Designing a nanobody against a bacterial galactosyldiacylglycerol synthase

A protein surface that mixes hydrocarbon side chains, charged groups and exposed backbone poses a chemical problem: a binder must displace water from all of them and compensate for the hydrogen bonds lost along the way. The site considered here, formed by strands, loops and a helical stretch of a bacterial galactosyldiacylglycerol synthase, is such a surface.

The target sequence, which may be a single domain of the enzyme, is: MISLKLKDTGTYLGTVEERDLQVLINQLEEEHKADTDYFICLDTIDLLAENGGSKHLISLLQQAVGESEGVEIAWTKG

The starting nanobody is: DVQLVESGGGLVQAGGSLRLSCAASGFTFDTATEYWGRQAPGKGREWVSDIIVIDGRTYYASSVKGRFTISRDNAKNTLYLQMNNLKPEDTALYYCVKTVLRGGRFDGDVWGQGTQVTVSS

Structure prediction before any mutation:
Amino acid sequence: MISLKLKDTGTYLGTVEERDLQVLINQLEEEHKADTDYFICLDTIDLLAENGGSKHLISLLQQAVGESEGVEIAWTKG
Amino acid sequence: DVQLVESGGGLVQAGGSLRLSCAASGFTFDTATEYWGRQAPGKGREWVSDIIVIDGRTYYASSVKGRFTISRDNAKNTLYLQMNNLKPEDTALYYCVKTVLRGGRFDGDVWGQGTQVTVSS
């Protein structure tokens, strides 16, 4: 079970499953895998949706990004 | 302005049940996620359970799954945690958090101060 937060504010976004985290890791390989945070924009969301991102994951990220240029999301394993 | 108030805590024997409530004060706001956390003496905060408002999904920490049930009463704008088969390890300050939506986007969160749950052996 994986908790997602906004990095800058610590605002809790919600819980996703470990398969969702694996999709994030696999699709964002350009970033260092040791990092527990990712920059997410609408293009990132589109990429995740095309490559196995669950509707649950996508919905949380869409709410996080909204109409902004993007947000930094951090995760922790429970 | 808006405050969350938890209630329903107390002292209970192992095997017992409690129902926690979390209510917002006098005006409503849209929320994205509502959750319960807890903090045992000398420990960090532990996430317990959440409910994702947009799709109704609920999630539980493995330590409470099958014993605790999170729910919402939309008419009362109240979040609940039904805790059954309580164990001494469940002793903690339980607090609720609601993440705020404004214009369809996350806009911070509101925290309660917590309600103490003490489970005696």

All structures and binding outcomes here come from computation, with none measured. Numbering runs sequentially along each chain and follows no antibody scheme. Each candidate adds binder mutations to the reference, the best design so far. Initially this is the starting nanobody, which cannot be placed reliably on the target.

The first candidate carries F106W, enlarging an aromatic residue in CDR3, the third binding loop, that has no established contacts. It ranks worse. Its placement is also uncertain, so there is no structural explanation to draw on.

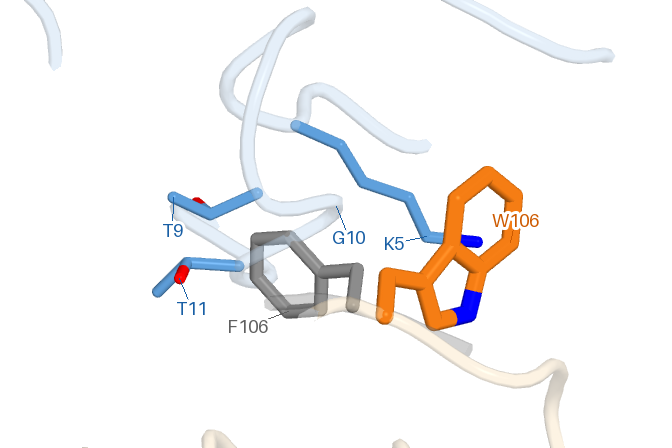
F106W near target K5, T9, G10 and T11, with the old binder overlaid on the new pose; close-ups show the old side chain gray, the new one orange and target residues blue. The close-ups each come from a single predicted structure, whose polar contacts are dashed; the text counts only contacts that most of the models share.

Next, D55I exchanges a CDR2 carboxylate, likewise without known partners, for a branched hydrocarbon. The mutation is computed to be unfavorable. No dependable binding mode emerges, leaving the cause open.

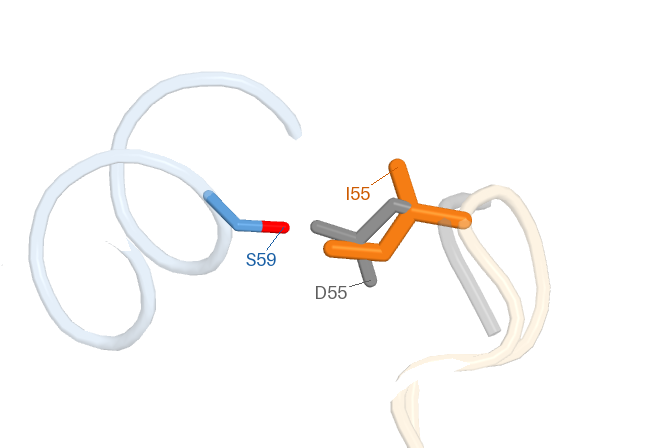
D55I near target S59, with the old binder overlaid on the new pose.

A32L and F106L together lengthen a CDR1 side chain and replace the CDR3 ring with a smaller aliphatic group. Neither original residue has assignable contacts. Predicted affinity is far higher, and this candidate becomes the reference. The nanobody now has a defined pose, with its L32 against target L13, L60 and Q63 and its L106 against target L6, L13 and A64. The leucines probably bury a shared hydrophobic patch, although this comparison cannot divide the credit.

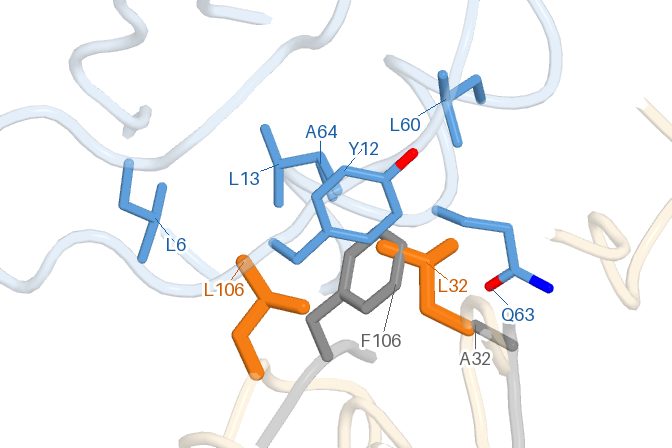
A32L and F106L with target L6, Y12, L13, L60, Q63 and A64.

The next candidate combines T33V and D50N. Binder T33 rests on target Y12 and G14 and hydrogen-bonds to the L13 backbone, while binder D50, in CDR2, hydrogen-bonds to target Y12 and T15. The pair is predicted to be severely damaging, and the pose is no longer reliable. Valine lacks threonine's hydroxyl, and asparagine replaces a charged oxygen acceptor with a neutral donor. Either could disrupt the bonding along this stretch despite preserving shape.

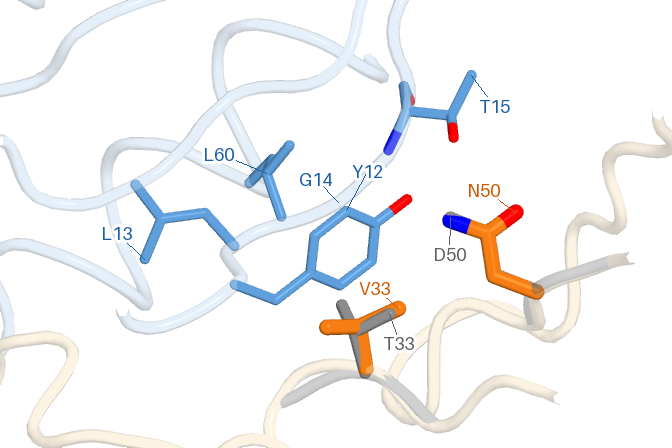
T33V and D50N overlaid on the earlier pose, with target Y12, L13, G14, T15 and L60.

R57L removes a positive charge from CDR2, where the arginine lies against target H56. The candidate underperforms in silico. Leucine still contacts that histidine, so the direct contacts do not explain the result. Lost attraction to the nearby target E17 is one possibility.

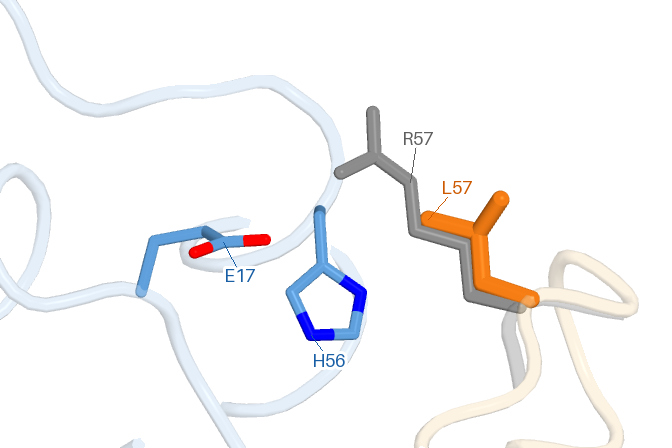
R57L with target E17 and H56.

R57S shortens the same neighbor of target H56 and comes with R105T in CDR3. Binder R105 lies along target E67 and S68 and hydrogen-bonds to the E67 backbone. Predicted affinity is lower. The serine only grazes target H56, and the threonine only grazes target E67, suggesting that these short side chains lack the necessary reach.

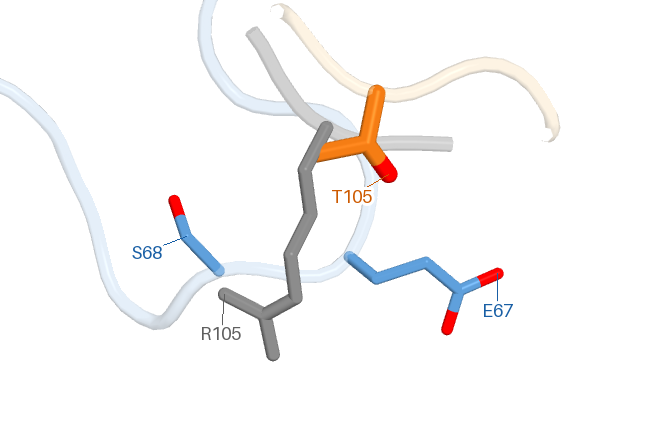
R105T with target E67 and S68.

D55E extends an aspartate that hydrogen-bonds to target H56, while G104L adds bulk to a CDR3 glycine that brushes target G66 and E67. This candidate ranks far worse. The glutamate keeps the bond and leans on the histidine, and the leucine meets target E67, but binder I54 loses contact with target S59. The added bulk may shift or strain the loops, though the contacts hardly account for so large a drop.

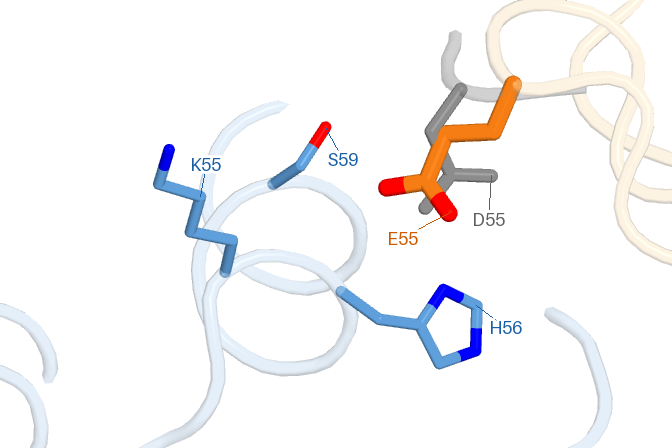
D55E with target K55, H56 and S59.

L32N puts an amide of similar size in place of the leucine touching target L13, L60 and Q63. It is computed to be strongly unfavorable, and the binder loses its defined placement. This single mutation shows that position 32 matters in its own right, probably because burying an amide beside leucines costs hydration with little in return.

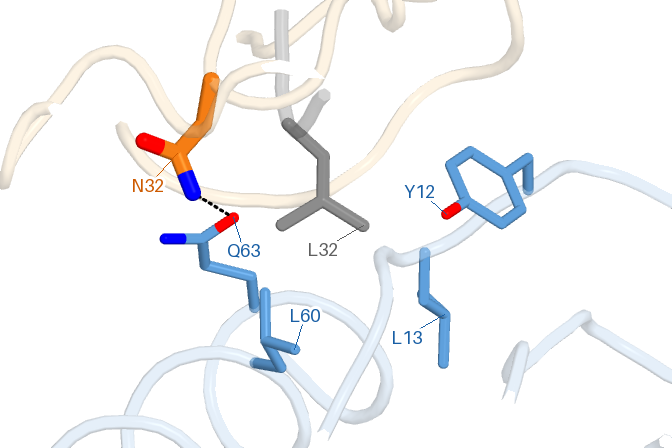
L32N with target Y12, L13, L60 and Q63.

Y59H and G108H introduce histidines into CDR2 and CDR3. Binder Y59 contacts target M1, T15 and E17 and hydrogen-bonds to H56, whereas binder G108 scarcely reaches target T11. Predicted affinity is much lower. Binder H59 retains only target T15, and binder H108 remains peripheral. Some packing shifts elsewhere, and binder T99 and R105 lose hydrogen bonds to the target backbone. Losing tyrosine's reach is a plausible cause, but G108H may contribute.

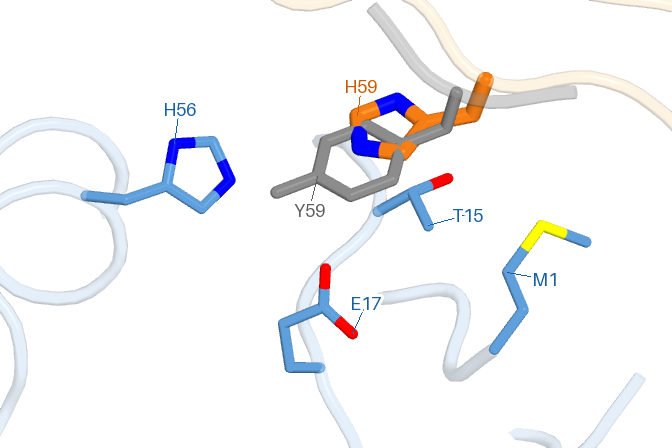
Y59H with target M1, T15, E17 and H56.

D50N appears again, now with L101P in CDR3. The aspartate bonds to target Y12 and T15, and the leucine makes only glancing contact with target Q63. The candidate underperforms by a wide margin in silico and cannot be positioned with confidence. Both candidates containing D50N lose the pose, which casts suspicion on it, but proline's backbone restriction could also be responsible here.

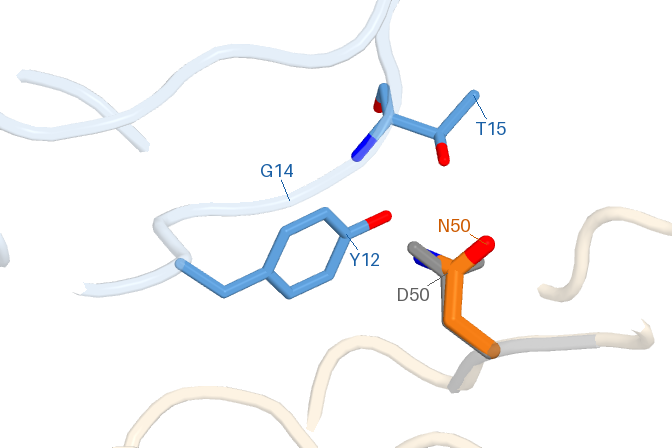
D50N overlaid on the earlier pose, with target Y12, G14 and T15.

D109E adds a methylene to a CDR3 aspartate that sits at the fringe of target G10, T11 and Y12. The mutation is predicted to be advantageous and joins the reference. Glutamate settles against target T11 and hydrogen-bonds to the Y12 backbone. Since the charge is unchanged, extra reach is the likely benefit.

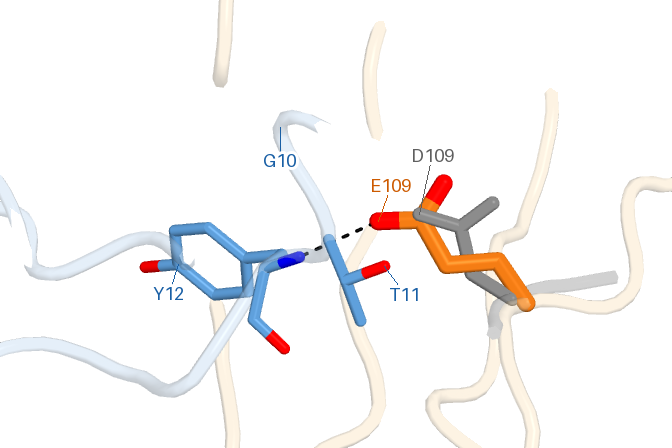
D109E with target G10, T11 and Y12.

I52L moves the branch point of a CDR2 side chain that contacts target G14 and H56. It ranks better and is carried forward. The leucine touches target H56 and L60, and binder Y59 gains packing against target E17 and H56. Meanwhile, binder L32 loses target L60, binder I54 loses target S59, and binder R57 is no longer close to the like charge of target R19. The gain may reflect both a better fit and less repulsion.

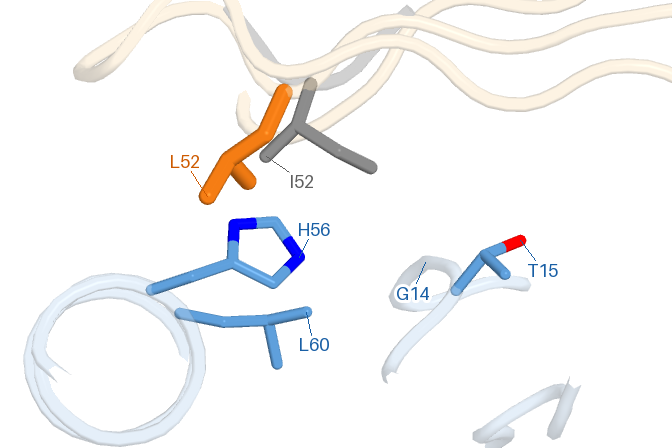
I52L with target G14, T15, H56 and L60.

G104N adds an amide side chain to the glycine, which in the current reference forms a backbone-to-backbone hydrogen bond with target E67. The mutation is predicted to be tolerated, ranking about level, and the reference keeps glycine. Asparagine preserves that bond and adds hydrogen bonding and packing with the same glutamate. Such contacts may merely repay the cost of shedding water.

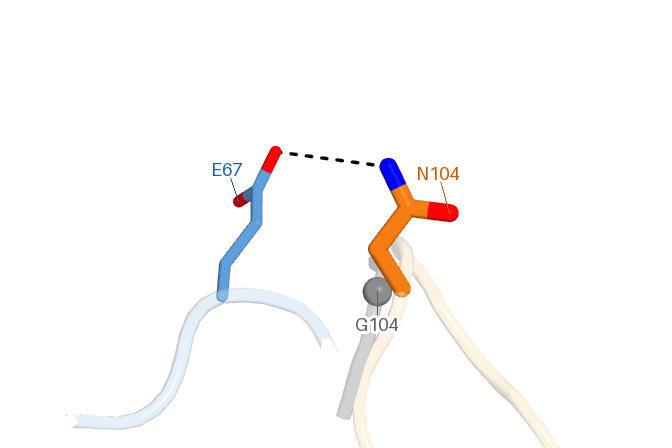
G104N with target E67.

L52N and R105N replace the leucine touching target H56 and L60 and the arginine that contacts target S68 and bonds to the E67 backbone. The pair is computed to be unfavorable. Binder N52 keeps only target H56, and binder N105 keeps the bond but loses target S68. Although binder L32 regains target L60, binder T33 loses packing with target L13, and binder D50 and G104 lose bonds to the target backbone. Either mutation could be loosening the wider interface.

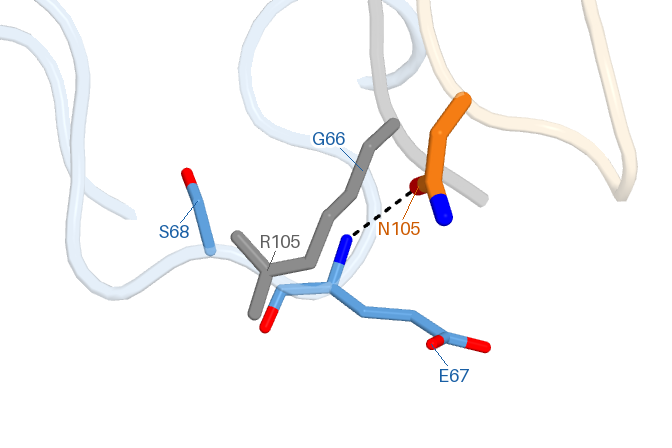
R105N with target G66, E67 and S68.

L106F restores the original phenylalanine where leucine sits among target L6, L13 and A64. Predicted affinity is far lower. The ring touches the same residues, but binder D50 and R105 lose their bonds to the target backbone, and the arginine also leaves target S68. The larger ring probably props the surfaces apart, which would fit the earlier result with tryptophan.

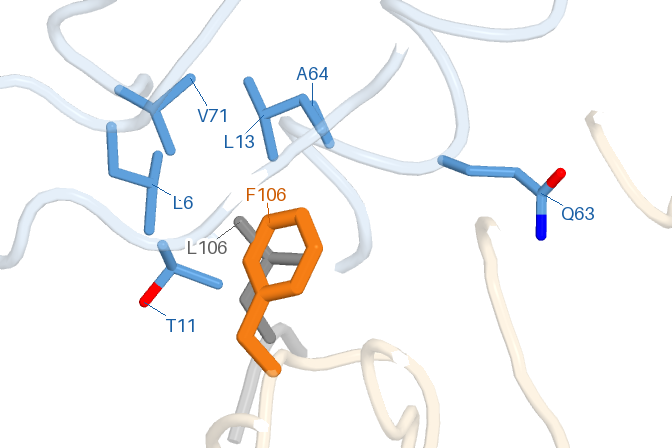
L106F with target L6, T11, L13, Q63, A64 and V71.

T33K places a long, charged side chain where threonine lies against target Y12, L13 and G14 and bonds to the L13 backbone. It is predicted to be highly damaging, and no reliable pose remains. Lysine likely fits poorly so close to the strand. Like valine before it, it also lacks the short hydroxyl group suited to that backbone.

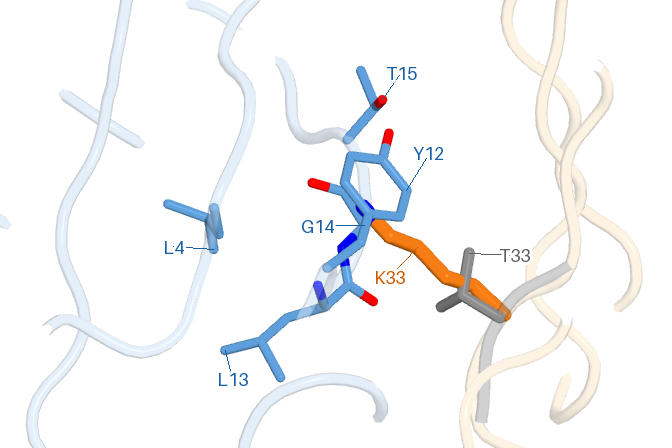
T33K overlaid on the earlier pose, with target L4, Y12, L13, G14 and T15.

The best design overall carries A32L, I52L, F106L and D109E. It ranks far better than the start and has a confidently predicted interface.

Its sequence is: DVQLVESGGGLVQAGGSLRLSCAASGFTFDTLTEYWGRQAPGKGREWVSDILVIDGRTYYASSVKGRFTISRDNAKNTLYLQMNNLKPEDTALYYCVKTVLRGGRLDGEVWGQGTQVTVSS

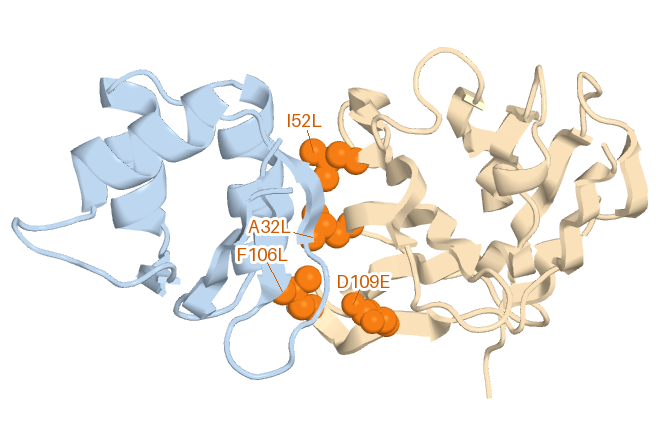
The final complex, with the target pale blue, the binder pale orange and side chains that differ from the start as orange spheres.

The predictions favor medium-sized aliphatic side chains over the target's hydrophobic patch of L6, L13, L60 and A64. Leucine is the best of the residues tried at binder positions 32, 52 and 106. An amide at 32 or an aromatic ring at 106 is best avoided, and at 52 even the branch point matters.

Beside that patch, they favor polar groups that reach target Y12 through T15, especially the backbone. Binder T33, D50, T99 and E109 supply these, while binder Y35 and framework W47 also engage target Y12. Glutamate is preferred to aspartate at 109, and lysine is strongly disfavored at 33. Keeping binder D50 looks prudent, although it changes only in paired mutations.

Around target H56 and E17, the favored design retains binder D55, Y59 and R57, with the arginine forming a salt bridge to that glutamate in the final model. At the target's E67 and S68 loop, it retains a long arginine at binder position 105, and either glycine or asparagine serves at 104. Much of the evidence in these regions also comes from pairs. Across the site, the predictions favor side chains that fit without disturbing the surrounding hydrogen bonds, and added contact alone does not ensure higher predicted affinity.